# A minibinder against a Cellulosimicrobium epimerase/dehydratase family protein

A tyrosine lies among leucines and valines on the surface of an NAD-dependent epimerase/dehydratase family protein from Cellulosimicrobium. Nearby, a strand runs into a glycine-rich loop. Together they form the site for a 78-residue minibinder. All structures and binding effects here are computed estimates that only experiment could confirm.

Target sequence: MRVVVTGASGFVGGAVARGLVADGHEVWTSSRRDPAVDGARHLAWDLTTGPLADPPTVDAVVHAGAAVSDWCALDVARATNVAGTLAVRDTFPGARFVHVSSGSVYDPYRPSVRAREHEAPVARYLDAYGTTKAEAERALARDVARHPDRGAVVVLRPHAVYGPGDTTLLPRVEAAVRGGRLVLPGGGRVLQSLTHVDTLLAAVRAAVVLPDAAARAPGGEGGPTPGWLVANVADA

Starting binder: RTLYKVEPKSPAEVRRQLAAQLAADDDADSGEYLVELTLKSGRKVPIEIVVEGAASPDEAKRQAVNAMVLIYDYLENR

The binder's third strand pairs with the target's strand around Leu182 and Leu184, while its second helix lies across Tyr162, Leu169 and Leu194. Residues numbered up to 78 belong to the binder, and those above 100 to the target. Each step is compared with the baseline, the best design so far.

## Step 1: L70T and D73Q

In the second helix, Leu70 packs against Tyr162, Leu169, Val173 and Leu194, and Asp73 rests on Tyr162. The predicted effect of L70T with D73Q is strongly affinity-reducing. Both new residues only graze the target. Threonine's hydroxyl probably suits this greasy patch poorly, though Gln73 may share the blame.

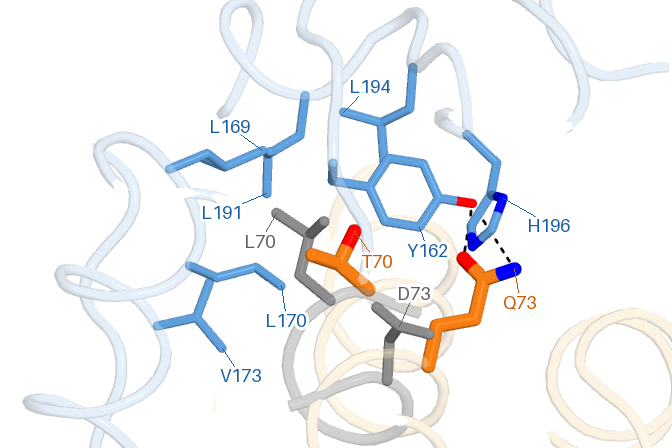
L70T and D73Q near Tyr162, Leu169, Leu194 and His196, with old side chains gray, new ones orange and target residues blue. Dashes in these pictures mark polar contacts in a single prediction; the text counts only contacts that most of the models share.

## Step 2: R15K, E52A and L70V

Arg15, in the first helix, forms a salt bridge with Asp235. Glu52 lies against Val183 at the strand's end, and Leu70 occupies the hydrophobic patch. Once R15K, E52A and L70V are made, the binder is expected to grip more tightly, and this becomes the baseline.

Lys15 gives up the bridge, while Ala52 keeps the backbone hydrogen bonds to Leu184 and Gly186. Val70 still packs on Tyr162, Leu169 and Leu194, and Asp73 gains a hydrogen bond to His196. Valine resembles threonine in shape, which suggests that nonpolar character matters here, although no single swap can be credited.

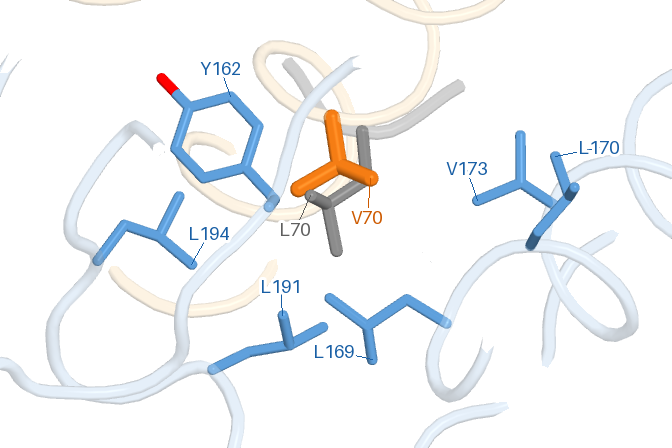
L70V beside Tyr162, Leu169, Val173 and Leu194.

## Step 3: P11V and E48M

Pro11, in the first helix, skims Tyr162, and the strand's Glu48 forms a salt bridge with Arg181. With P11V and E48M, predicted binding stays put, as does the baseline. Val11 remains peripheral. Met48 still lies along Arg181 and keeps the backbone bonds to Gly180 and Leu182, so the charge pair appears dispensable.

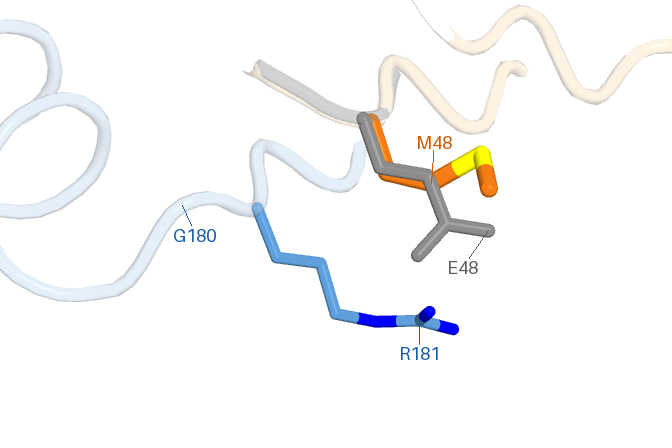
E48M beside Gly180 and Arg181.

## Step 4: I47K and Q63I

The strand's Ile47 brushes Val177 and Gly180. From the second helix, Gln63 hydrogen-bonds to the backbone of Gly186 and Gly188. The I47K/Q63I variant probably binds far worse, by prediction, and is set aside.

Ile63 trades those bonds for packing on Gly187, Gly188, Leu191 and Gln192. Lys47 finds no steady partner, and Glu48 loses its bond to Gly180. A charge beside Val177 may fray the strand pairing, but either swap could be responsible.

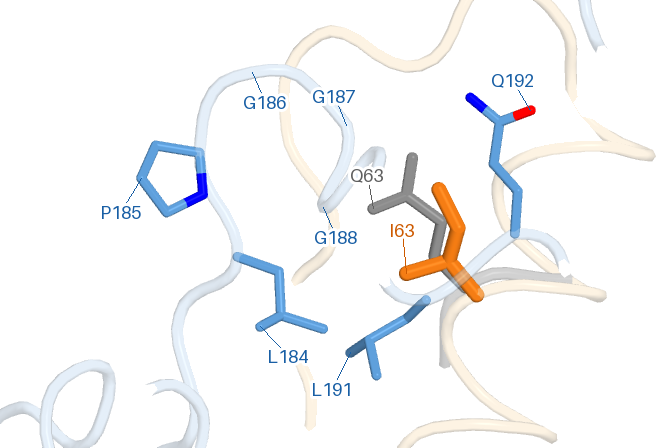
Q63I beside Gly186, Gly188, Leu191 and Gln192.

## Step 5: I49R, Q63L and R78M

The strand's Ile49 lightly touches Leu182 and Leu184, Gln63 bonds to the glycine-rich loop, and the terminal Arg78 has no steady contact. The model rates I49R, Q63L and R78M together as strongly affinity-reducing.

Leu63 packs on Gly188, Leu191 and Gln192, and Met78 stays free. Arg49 sits close to the like-charged Arg181, and Val50 and Ala52 lose their backbone bonds to Leu184. Repulsion that loosens the strand is a plausible cause.

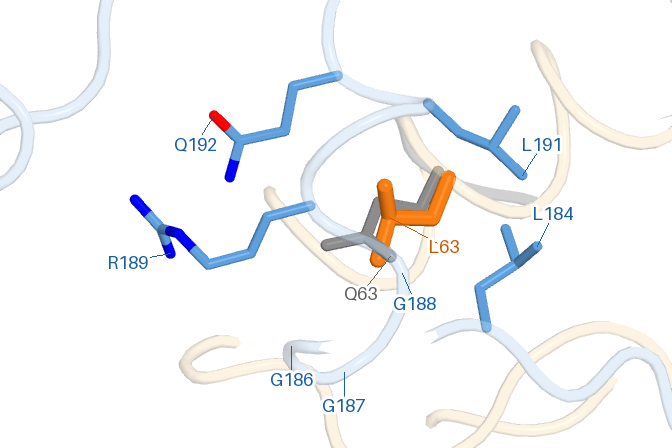
Q63L beside Gly188, Leu191 and Gln192.

## Step 6: E59L and V69T

In the second helix, Glu59 grazes Gly186 and Gln192, while Val69 packs on Tyr162 and Leu194. With E59L and V69T, the binder should grip about as tightly in the model, so the baseline stands. Leu59 reaches Pro111, and Thr69 keeps Leu194 but lets go of Tyr162. Position 69 seems more tolerant of a hydroxyl than position 70.

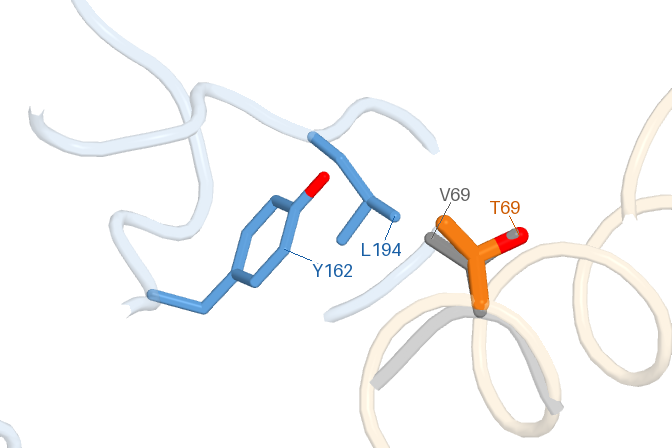
V69T beside Tyr162 and Leu194.

## Step 7: A52F and N77Q

Ala52 binds Leu184 and Gly186 through its backbone, and Asn77 touches Pro164 from the helix's end. Computed binding holds level for A52F with N77Q, and neither is kept. Phe52 adds packing on Val183, Leu184 and Pro185, while Gln77 stays on Pro164. The preserved backbone bonds probably matter more than the extra surface.

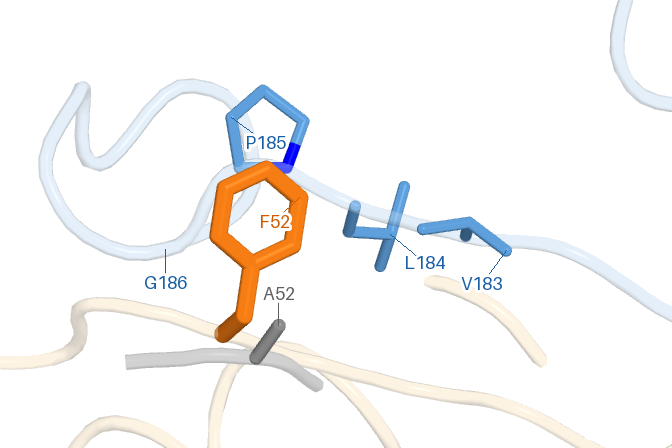
A52F beside Val183, Leu184, Pro185 and Gly186.

## Step 8: I49M, E59Q and R62W

Ile49 and Glu59 touch the target only lightly, and Arg62, in the second helix, packs on Val113. The variant with I49M, E59Q and R62W is predicted to bind far worse.

Met49 packs on Leu182, Gln59 bonds to the Gly186 backbone, and Trp62 shifts to Gln192. These contacts do not explain the loss. Tryptophan's bulk may be awkward, or methionine may support the strand less well than a branched side chain.

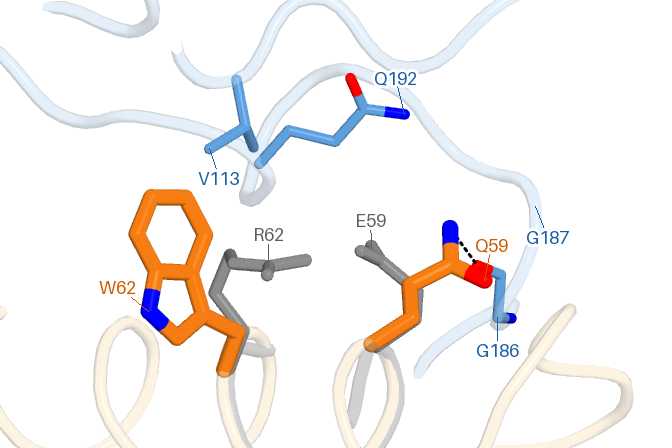
R62W and E59Q near Val113, Gly186 and Gln192.

## Step 9: G53A, N66L and A67E

Gly53, just past the strand, skims Gly186 and Gly187. In the second helix, Asn66 hydrogen-bonds to the Leu191 backbone, and Ala67 grazes Leu182, Leu184 and Leu191. In combination, G53A, N66L and A67E are computed to be affinity-reducing.

Ala53 remains marginal. Leu66 packs on Leu191 and Leu194 but cannot replace the hydrogen bond. Glu67 gains a salt bridge to Arg172 while pressing its charge among leucines. The lost bond and the cost of shielding a carboxylate from water may outweigh that bridge.

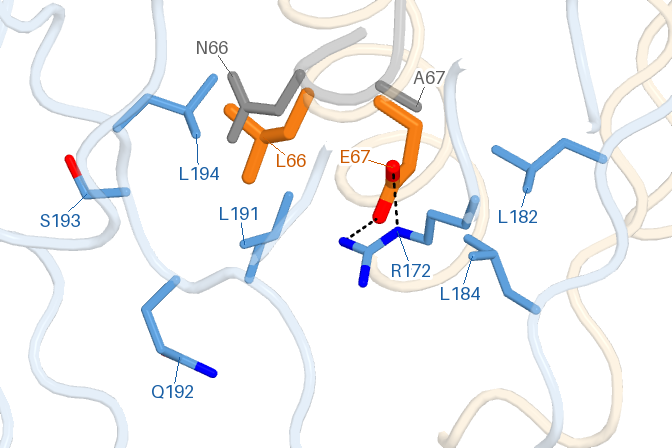
N66L and A67E near Arg172, Leu184, Leu191 and Leu194.

## Step 10: A52E, E59A and R62V

Ala52 pairs through its backbone, Glu59 sits at the margin, and Arg62 rests on Val113. After A52E, E59A and R62V, the expected grip matches that of the baseline, which is retained. Glu52 regains Val183, Ala59 has no steady contact, and Val62 packs on Gln192. None of the three original side chains looks essential.

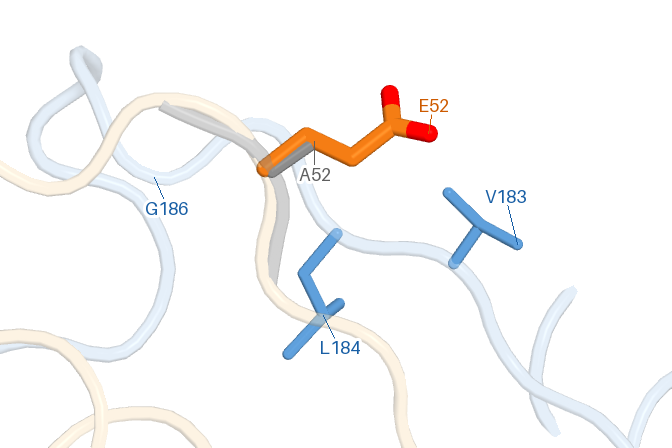
A52E beside Val183, Leu184 and Gly186.

## Step 11: K15R and I71Q

Lys15 just reaches Ala236, and Ile71, in the second helix, packs on Val173. Predicted binding falls sharply with K15R and I71Q. The complex cannot be modelled with confidence, so its contacts are unknown. Because the starting design already has Arg15, suspicion falls on Gln71, whose polar amide may disturb the hydrophobic contact or the binder's own fold.

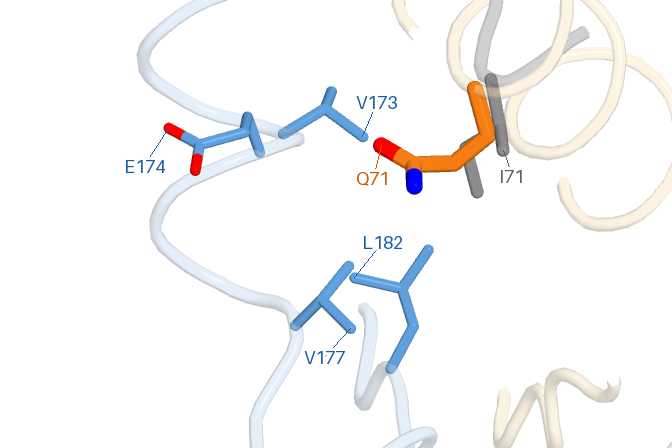
I71Q near Val173, Glu174, Val177 and Leu182.

## Step 12: E48H, V51I and V69L

Glu48 pairs with Arg181, the strand's Val51 packs on Leu184, and Val69 meets Tyr162 and Leu194. The E48H/V51I/V69L variant probably binds about equally in the model and is not adopted. His48 keeps the backbone bonds without the salt bridge, Ile51 extends to Gly187, and Leu69 only brushes Tyr162. Again, strand pairing seems to count for more than charge at position 48.

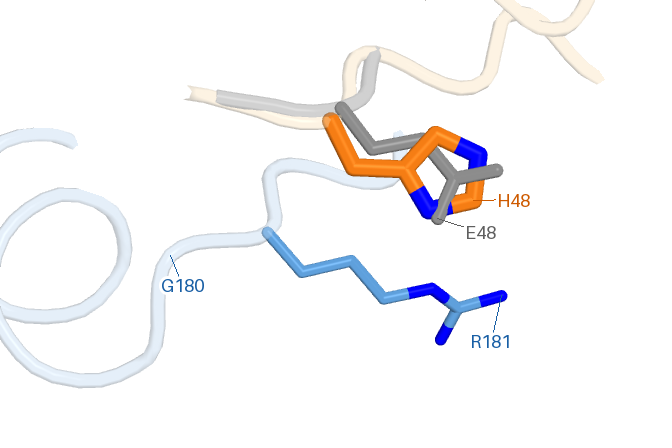
E48H beside Gly180 and Arg181.

## Step 13: V51Y, A52I and V69I

Val51 and Ala52 both meet Leu184, and Val69 lies on Tyr162 and Leu194. The prediction for V51Y, A52I and V69I is affinity-reducing.

Ile52 adds Val183, and Ile69 keeps valine's partners. Tyr51 spreads over Leu184, Pro185 and Gly186, while Ala54 and Gln63 lose contacts with Gly186. Since positions 52 and 69 have tolerated other swaps, crowding of the loop by tyrosine is the likeliest explanation.

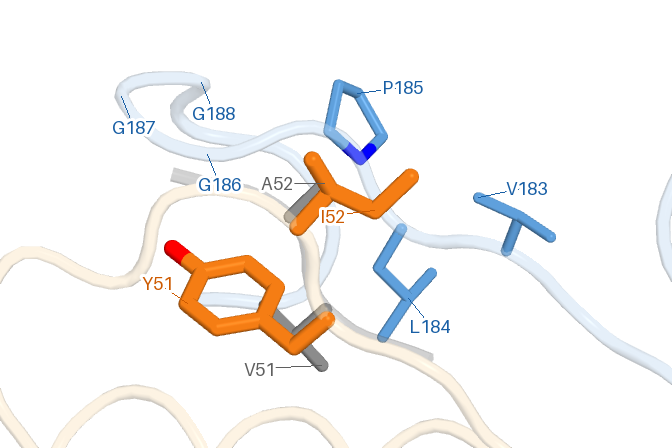
A52I and V51Y along Val183, Leu184, Pro185 and Gly186.

## Step 14: A54G, R62W and Y74L

The loop residue Ala54 touches Gly186, and Arg62 touches Val113. Late in the second helix, Tyr74 covers Leu170, Val173, Glu174 and Val177 and hydrogen-bonds to Glu174. Given A54G, R62W and Y74L, the binder is expected to grip far more loosely.

Gly54 barely meets the loop, Trp62 stays on Val113, and Leu74 keeps only its packing on Glu174. Losing tyrosine's broad ring and hydroxyl is probably costly, although Trp62 also accompanies the drop in step 8.

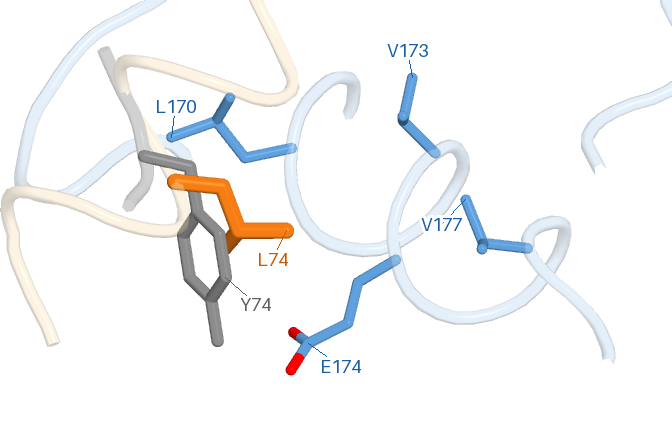
Y74L beside Leu170, Val173, Glu174 and Val177.

## Step 15: K15Q and I49D

Lys15 grazes Ala236, and Ile49 lies lightly against Leu182 and Leu184. Computed binding goes down steeply with K15Q and I49D. Gln15 behaves much like lysine, but Asp49 puts a charge beside Leu182, and Ala52 loses its backbone bonds to Leu184 and Gly186. Every variant that replaces Ile49 fares badly, suggesting that it helps hold the strand in place.

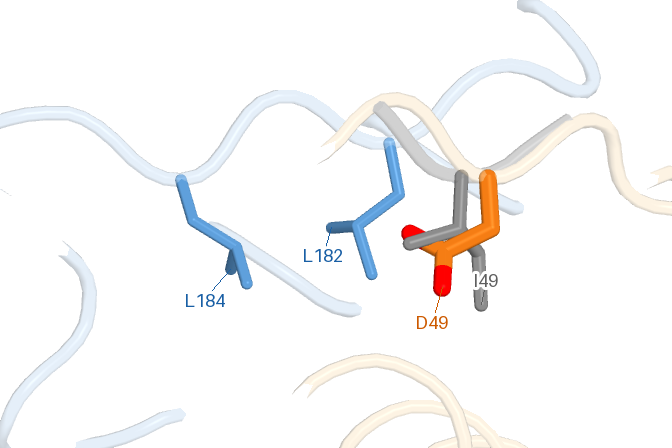
I49D beside Leu182 and Leu184.

## Step 16: V14L and Q63V

Val14, in the first helix, has no steady target contact, while Gln63 bonds to Gly186 and Gly188. The V14L/Q63V variant is predicted to bind better and becomes the baseline.

Leu14 stays off the target. Val63 packs on Gly188, Leu191 and Gln192, and Ala52 gains a backbone bond to Gly187. Isoleucine and leucine make similar contacts at position 63 yet fare poorly, so either valine's smaller size fits better or their companion swaps do the damage. Leu14 may also help from within the binder.

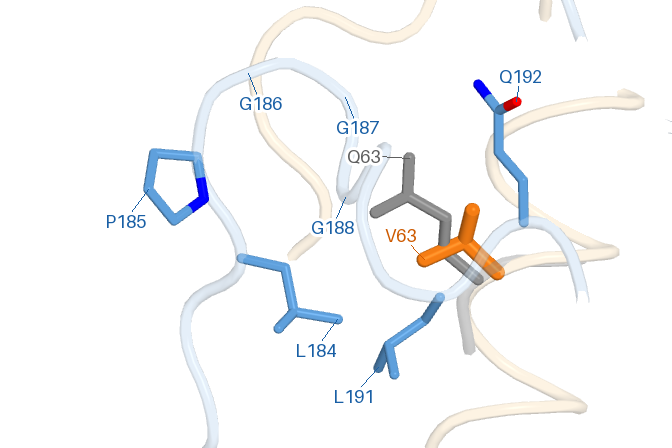
Q63V beside Gly187, Gly188, Leu191 and Gln192.

## The resulting design

The best design carries V14L, R15K, E52A, Q63V and L70V. Its interface is modelled with confidence, and its predicted binding is far better than that of the start.

Final binder: RTLYKVEPKSPAELKRQLAAQLAADDDADSGEYLVELTLKSGRKVPIEIVVAGAASPDEAKRVAVNAMVVIYDYLENR

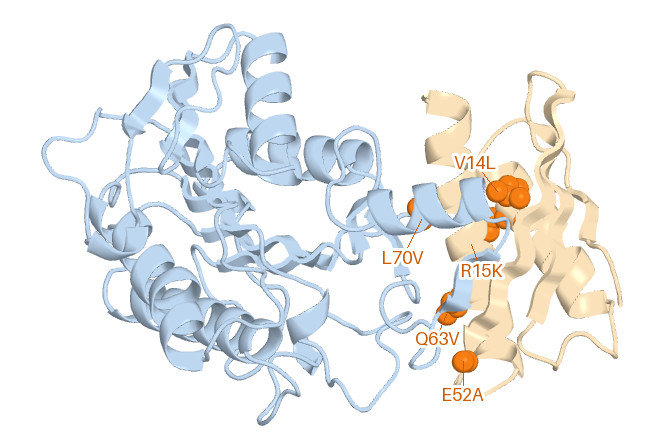
The whole final complex, with the target pale blue, the binder pale orange and side chains that differ from the start as orange spheres.

## What this target wants

The predictions favor a binder strand whose positions 48, 50 and 52 pair through the backbone with the target from Gly180 to Gly187. Side chains at 48 and 52 can vary, whereas 47, 49 and 51 do best with branched hydrophobic residues.

Along the helix, they favor compact valines at 63 and 70, asparagine at 66 for bonding to the target's backbone, and alanine at 67. Isoleucine at 71 and tyrosine at 74 suit the surface around Val173, and aspartate at 73 reaches His196. Positions 59 and 69 are forgiving.

Although swaps are always tested together, the predictions argue against charges at 47, 49 and 67, polar residues at 70 and 71, large rings at 51 and 62, and the loss of Tyr74. Extra salt bridges appear to matter less than intact strand pairing and close-fitting nonpolar contacts.